# Reshaping a nanobody against a bacterial hemerythrin

The target was hemerythrin, an iron-binding protein from Bacillota, and the sequence used may be a single domain of it: MIKWREDYSIGVESIDQQHKHLIEIAGRVYDTLKNQFYMDKYDKIVEILKELEDYTIYHFGKEEKFMKEIGYEGYFMHKIEHQKFIEKIQSIDLENIDGEQDKYLLDIFNFIADWLVNHILEKDKAIIK

The site was a helical surface, rich in acidic side chains, with exposed tyrosines among them. The starting binder was a 116-residue nanobody: QVQLVESGGGLVQPGGRLRLSCAASGFTLIPSIRQWYRQSPGTERELVAAIFIAVGGTDYGDSVKGRFTISRDNAKTTVYLEMNSLKPEDTATYYCSALVSGKNYWGRGTQVTVSS

The two are predicted to dock like this:
Amino acid sequence: MIKWREDYSIGVESIDQQHKHLIEIAGRVYDTLKNQFYMDKYDKIVEILKELEDYTIYHFGKEEKFMKEIGYEGYFMHKIEHQKFIEKIQSIDLENIDGEQDKYLLDIFNFIADWLVNHILEKDKAIIK
Amino acid sequence: QVQLVESGGGLVQPGGRLRLSCAASGFTLIPSIRQWYRQSPGTERELVAAIFIAVGGTDYGDSVKGRFTISRDNAKTTVYLEMNSLKPEDTATYYCSALVSGKNYWGRGTQVTVSS
């Protein structure tokens, strides 16, 4: 389960709020997957993942603008990493799930959660350093 | 079939008010993020405001914070931009947009002119 931690903060309020929102959306995937009382949980998870994709695109746009405004030296490589993550999310096949839906969706969640936390801690914090 | 239609633009004096509307139709999924952008001749489009339908919350460009408010109706089909304390610098074409499943959709824009 993924939750916001204060050590995820990079010290830029607007970006920190966007990171909190990303982590919240990702956490809703996990919570929905584990909620045995949801009657339509797989449809709900697909909806949340599409919402996550959209918010990620929004956030990357804002973060890239910030990096450009402050003249961050790593801007170009950071933008390439953003592009690669978006392409990976967009390649996920959510329409052809069978047999092991819970495992497949949990694997997608773990990939997204691990990527977000590692990107914040290793790449986004470097923007300010 | 997807369509975004802005309305409510016009000429207003400095210090005045305007309310812009953006009606959305033809979407099979409710747009998760709705936005207002603006553009003056010779400039890039800049984000004015965003509203996040599912997670809740809003975001604003620095130059409009405290003066503009983005909101939506209960049906989630129309988004508004309440513009107060308007300045000549707010003169621009205002566009609404929706981000849906990784794709941006844009309206045709509505002109706002702040002049005495």
């Amino acid at each position: 389960m993924i939750k916001w931690r204060e050590d995820y903060s990079i010290g830029v309020e607007s970006i920190d709020q966007q990171h909190k929102h990303l982590i919240e959306i990702a956490g809703r995937v996990y919570d929905t997957l584990k909620n045995q009382f949801y009657m339509d949980k797989y449809d709900k998870i697909v909806e949340i993942l599409k919402e996550l994709e959209d918010y990620t695109i929004y956030h990357f746009g804002k973060e890239e603008k910030f990096m450009k405004e402050i003249g961050y030296e790593g801007y170009f490589m950071h933008k390439i990493e953003h592009q690669k993550f978006i392409e990976k999310i967009q390649s996920i096949d959510l329409e052809n799930i069978d047999g092991e839906q819970d495992k497949y969706l949990l694997d997608i969640f773990n990939f997204i959660a691990d990527w977000l936390v590692n990107h914040i801690l290793e790449k986004d914090k470097a923007i300010i350093k | 079939q997807v369509q975004l239609v802005e309305s409510g633009g016009g000429l207003v004096q400095p210090g005045g008010r305007l309310r812009l509307s953006c009606a959305a139709s033809g979407f099979t999924l409710i747009p998760s993020i709705r936005q207002w952008y603006r553009q003056s001749p010779g400039t890039e489009r800049e984000l004015v405001a965003a509203i996040f339908i599912a997670v809740g919350g809003t975001d604003y460009g620095d130059s409009v914070k405290g003066r503009f408010t983005i909101s939506r109706d209960n049906a989630k089909t129309t988004v508004y931009l309440e513009m107060n304390s308007l300045k000549p610098e707010d003169t621009a074409t205002y566009y609404c947009s929706a981000l849906v499943s990784g794709k941006n959709y844009w309206g045709r824009g509505t002109q706002v002119t702040v002049s005495s």

All structures and binding effects described here were computed rather than measured. Residues are numbered sequentially along each chain, without an antibody numbering scheme.

At the start, target D54 formed hydrogen bonds with binder S32 in CDR1 and with the backbone of S101 and G102 in CDR3. In CDR2, binder F52 lay against target Y55 and Y58, while binder D59 made a hydrogen bond to target Y58 and a salt bridge to target K62. Each mutant was built on the running best and compared with it.

## 1. A54->V and G102->D

Together, A54->V and G102->D were disfavored by the calculation. Binder A54 had rested on target E51, and the G102 backbone had bonded to target D54. The mutant could not be placed reliably. An aspartate near target D54 may have been repelled, but neither replacement was tested alone.

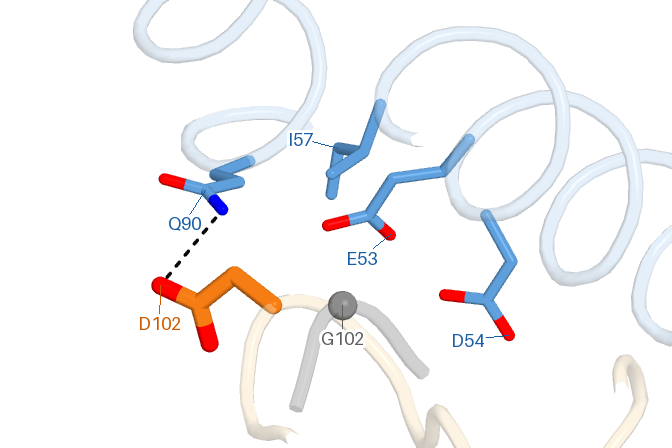
G102->D near target E53, D54 and I57, with the old side chain gray, the new one orange and target residues blue. These views use one predicted model apiece and draw its polar contacts as dashes; the text counts only contacts that most of the models share.

## 2. S101->Q and G102->E

Combining S101->Q with G102->E gave a poorer predicted binder. Both original residues had held target D54 through their backbones, and the mutant's binding geometry was uncertain. Again, negative charge beside an acidic patch was a plausible cause.

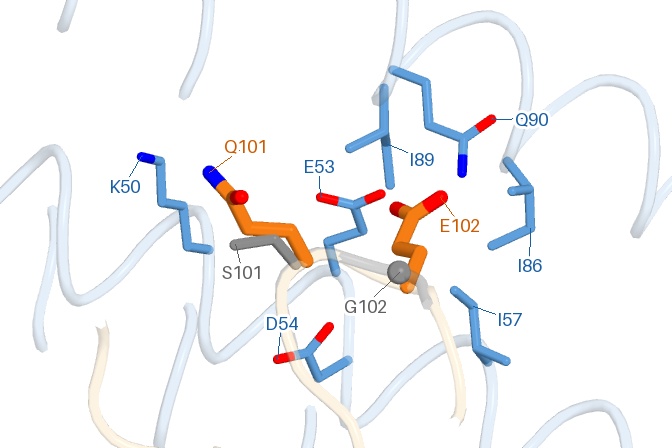
S101->Q and G102->E, overlaid on the earlier pose near target K50, E53 and D54.

## 3. F52->Y and G56->H

The mutant with F52->Y and G56->H was inferior by the score. Binder F52 had leaned on target Y55 and Y58, whereas G56 had no lasting contact. No dependable pose emerged to show whether the added hydroxyl or the loss of a flexible glycine mattered more.

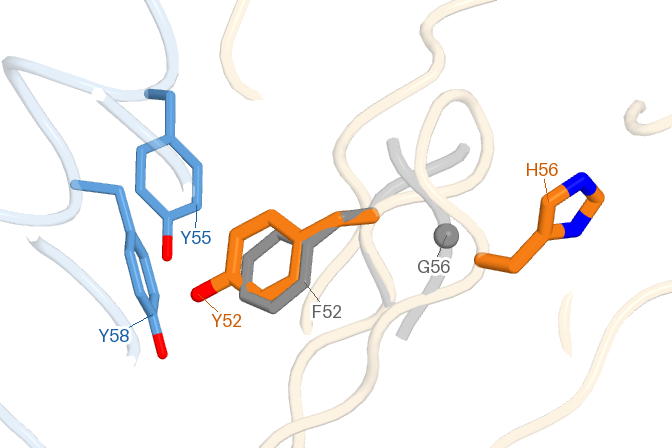
F52->Y and G56->H, overlaid on the earlier pose beside target Y55 and Y58.

## 4. G102->Y

On its own, G102->Y was predicted to be damaging, so the starting design remained the running best. The pose became uncertain, and with it the backbone bond to target D54. Glycine may have let the loop approach more closely than a bulky ring could.

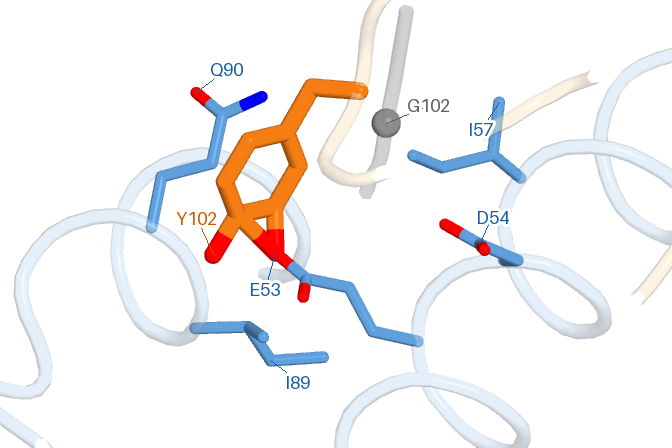
G102->Y near target E53, D54, I57 and Q90.

## 5. V55->I

The calculation favored V55->I, which became the running best. In CDR2, valine had contacted target I25; isoleucine kept that contact and also reached target H21 and Y55. Its extra carbon probably filled space along the helices while preserving the branched, nonpolar character of the position.

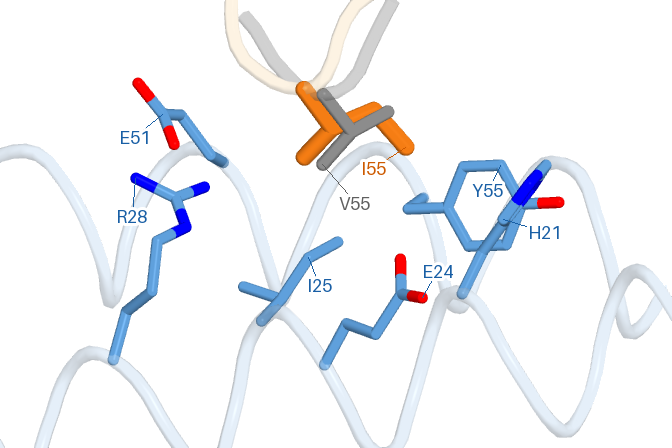
V55->I among target H21, I25 and Y55.

## 6. L99->M

L99->M was predicted to be advantageous and was carried forward. Methionine in CDR3 lay against target D54 and I57, just as leucine had. Elsewhere, binder S32 settled against target D54, and binder I33 lost its contact with target Y55. A more flexible chain may have fitted better, though the contacts gave no clear explanation.

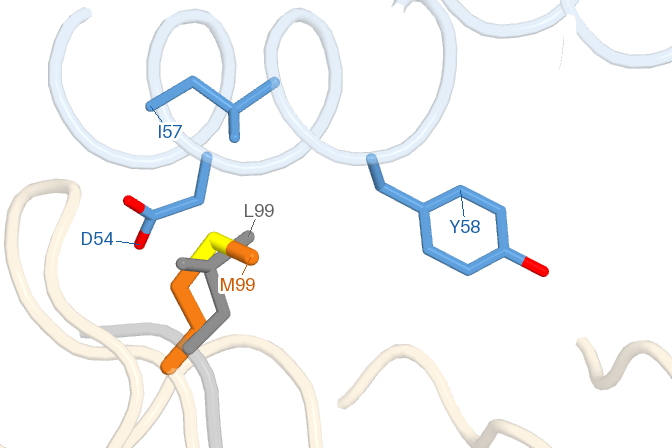
L99->M beside target D54, I57 and Y58.

## 7. D59->L and G102->A

D59->L with G102->A made a far poorer predicted binder, with no trustworthy pose. Leucine could reproduce neither the hydrogen bond to target Y58 nor the salt bridge to target K62, and alanine may have crowded the backbone bond to target D54. Either could have been responsible.

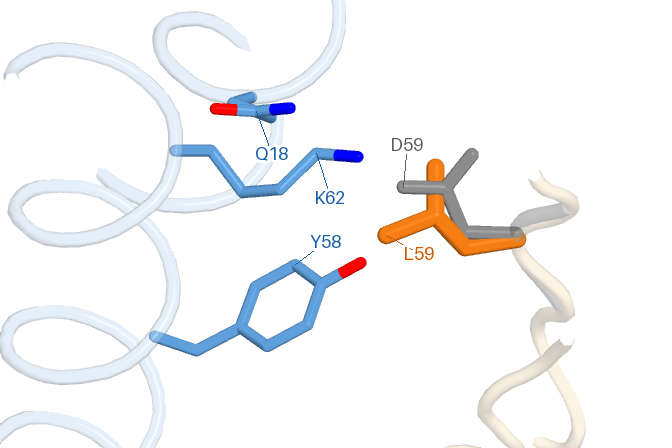
D59->L, overlaid on the earlier pose near target Q18, Y58 and K62.

## 8. A54->R, I55->T and S101->R

The combination of A54->R, I55->T and S101->R was superior by the score and became the running best. Where alanine had simply touched target E51, binder R54 formed salt bridges with target E24 and E51. It also lay against target R28, despite their like charges.

Binder R101 kept the backbone bond to target D54, adding contact with target K50 and a salt bridge to target E53. Binder T55 gave up isoleucine's packing on target I25 and Y55 and only grazed target H21, while binder S32 stopped packing against target D54. The new charge pairs plausibly outweighed those losses.

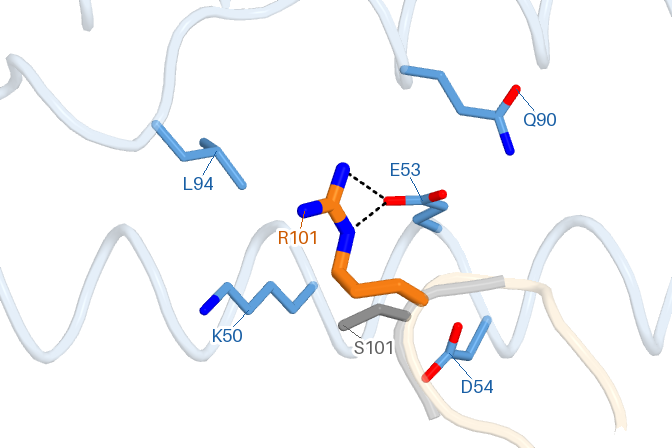
S101->R near target K50, E53 and D54.

## 9. F52->W, R54->G and R101->K

F52->W, R54->G and R101->K together were strongly disfavored by the calculation, and the complex could not be modelled with confidence. Glycine removed the side chain that bridged target E24 and E51. Tryptophan may have crowded the target tyrosines, and lysine kept the charge near target E53 but changed its shape.

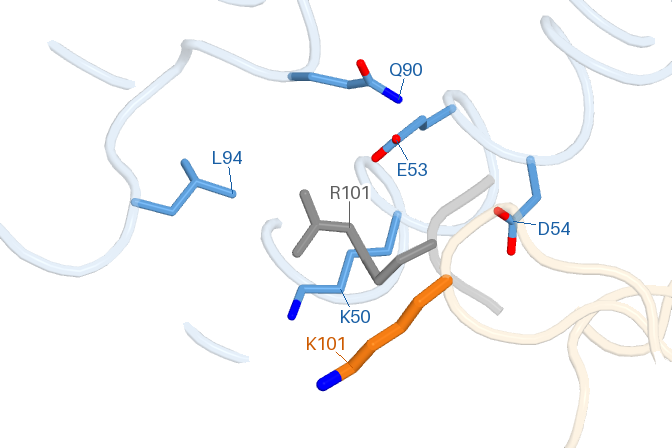
R101->K near target K50, E53 and D54.

## 10. R54->M

R54->M alone was predicted to be highly damaging. Methionine only brushed target E47 and E51, and the salt bridges to target E24 and E51 were gone. New packing of binder S32 on target D54 and binder R101 on target E53 did not compensate. Length without charge apparently did not suit this position.

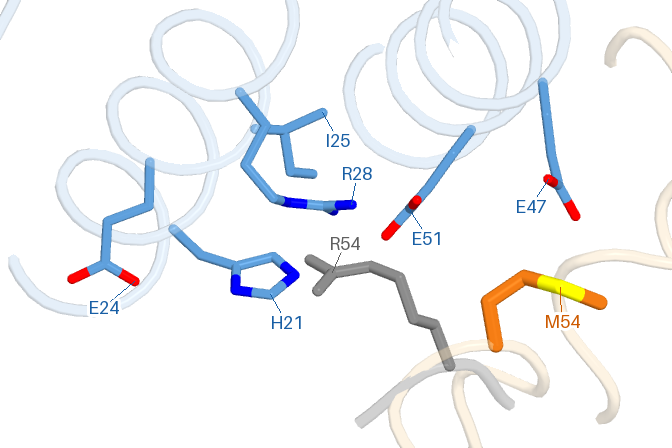
R54->M among target E24, R28, E47 and E51.

## 11. S32->G, F52->I and R54->Y

With S32->G, F52->I and R54->Y, the mutant was far inferior by the score. It lacked the serine that had bonded to target D54, the ring against target Y55 and Y58, and the charge between target E24 and E51. Its placement was too uncertain to apportion the loss.

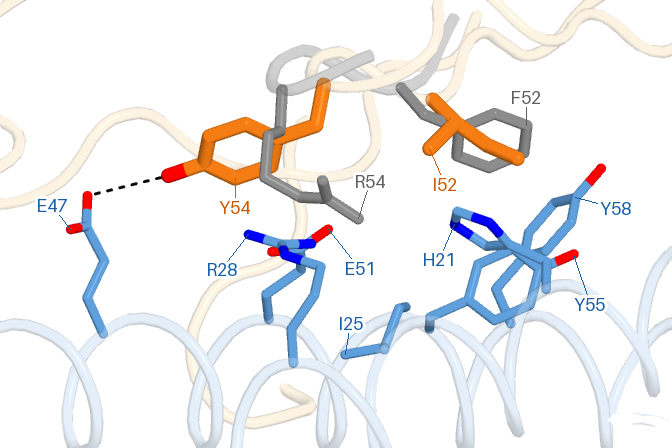
R54->Y and F52->I near target R28, E51, Y55 and Y58.

## 12. L29->Y, I30->T and V100->I

L29->Y, I30->T and V100->I yielded a better predicted binder, and all were kept. Binder Y29 rested on target K50, which leucine had scarcely reached. Binder position 30 still had no stable contact, and position 100 still only skimmed target D54.

Binder R101 also gained packing against target E53, while framework residue L47 drew away from target K62. An aromatic ring along a lysine chain may have helped, but its contribution was not isolated.

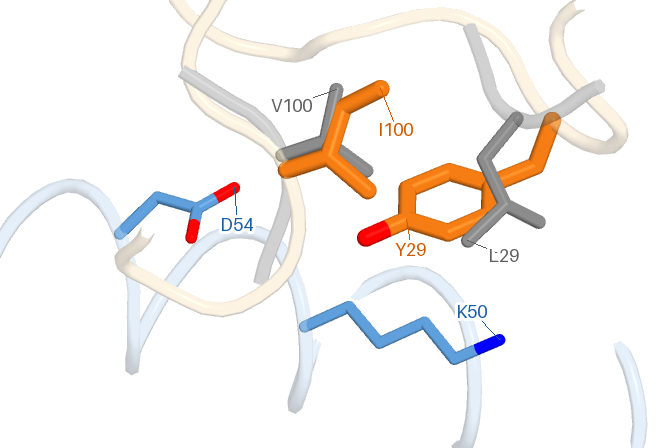
L29->Y and V100->I beside target K50 and D54.

## 13. S32->N, F52->Y and G102->N

The calculation heavily disfavored S32->N, F52->Y and G102->N as a set. Binder S32 and G102 had both bonded to target D54, and F52 had covered the target tyrosines. Each replacement added bulk, which suggested crowding, though there was no reliable pose to confirm it.

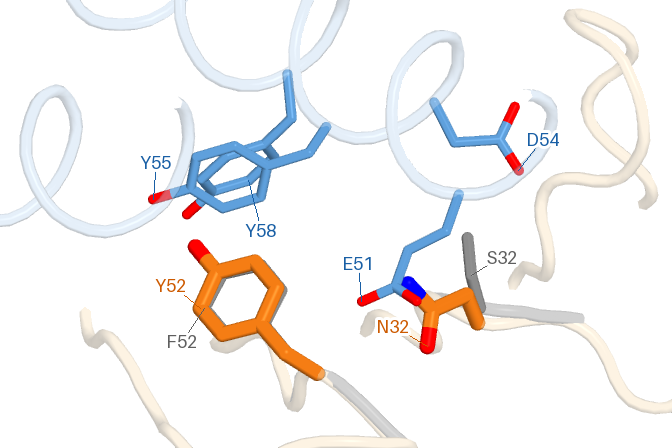
F52->Y and S32->N, overlaid on the earlier pose near target E51, D54, Y55 and Y58.

## 14. R54->G

By itself, R54->G produced a poorer predicted binder. The salt bridges gave way to a faint touch on target E51, although binder T55 now rested on target H21. This again pointed to the value of arginine's charge. The contacts did not explain why the drop was smaller than with methionine, which was tried on an earlier running best.

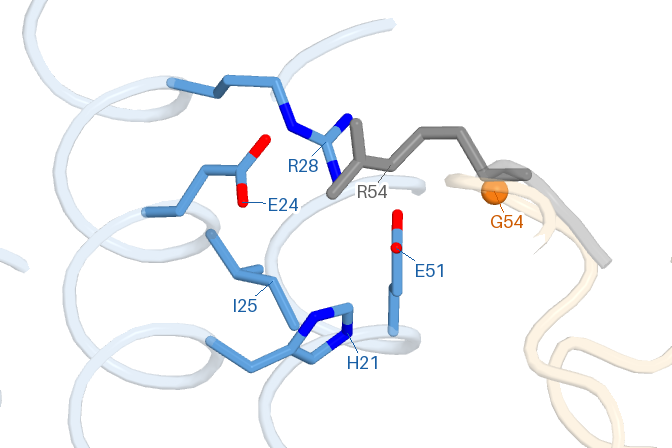
R54->G among target H21, E24, R28 and E51.

## 15. K103->R

K103->R was predicted to be tolerated, making essentially no difference, and the running best stayed as it was. Neither lysine nor arginine at this CDR3 position made a persistent contact with the target, and the charge was unchanged.

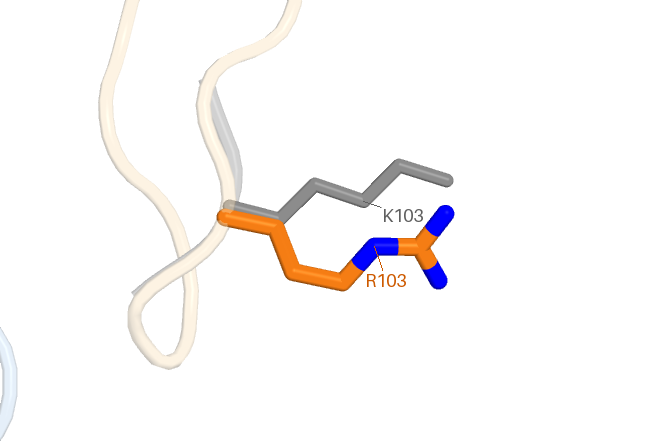
K103->R, with no target residue near enough to draw.

## 16. K103->R and N104->R

Pairing K103->R with N104->R was favored by the calculation, and both were retained. Binder R103 now grazed target D54, while position 104 remained without a steady partner. Binder S32 regained packing on target D54, as did binder L47 on target K62, but binder R101 lost its packing and salt bridge with target E53.

Since K103->R alone had been neutral, N104->R seemed necessary for the gain, by itself or in partnership. Extra positive charge near an acidic surface was a possible reason, but direct contacts did not account for it.

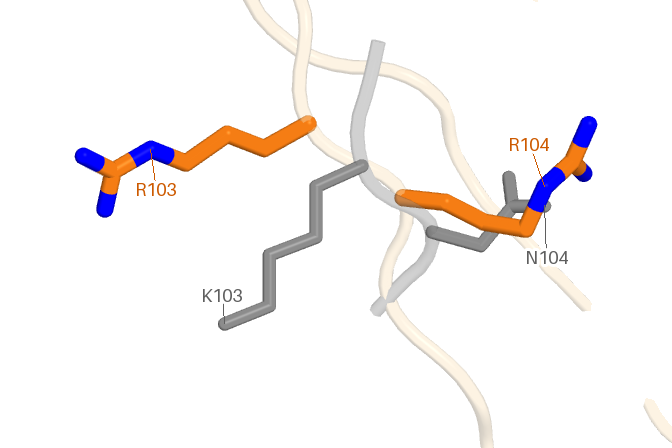
K103->R and N104->R, with no target residue near enough to draw.

## The final design

Mutant 16 was the overall best, a far better predicted binder than the start, with a confidently modelled interface. It carried L29->Y, I30->T, A54->R, V55->T (by way of isoleucine), L99->M, V100->I, S101->R, K103->R and N104->R.

Its sequence was: QVQLVESGGGLVQPGGRLRLSCAASGFTYTPSIRQWYRQSPGTERELVAAIFIRTGGTDYGDSVKGRFTISRDNAKTTVYLEMNSLKPEDTATYYCSAMIRGRRYWGRGTQVTVSS

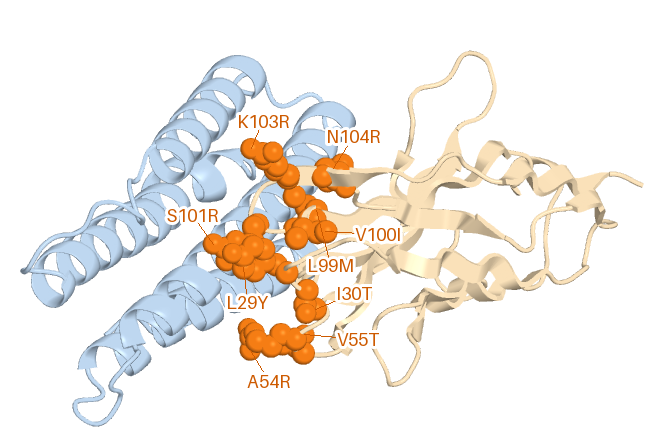
The final complex, with the target pale blue, the binder pale orange and side chains that differ from the start as orange spheres.

## What this target wants from a binder

The predictions favored a close fit around target D54, with hydrogen bonds from binder S32 and the backbone at 101 and 102, and a flexible, nonpolar M99 alongside. Target Y55 and Y58 were covered by hydrophobic binder residues: aromatic F52, supported by I33, L47 and A50. Acidic binder D59 paired with target Y58 and K62.

The clearest preference was for arginine at binder position 54, bridging target E24 and E51. Added positive charge in CDR3 and tyrosine at binder position 29 were also favored, though only tested in combinations. At binder position 55, isoleucine beat valine, yet threonine sufficed alongside the new arginines.

The predictions argued against uncharged substitutes for binder R54 and against any side chain at G102. Every mutant that altered binder S32, F52 or D59 also lost ground, although other replacements always came with them.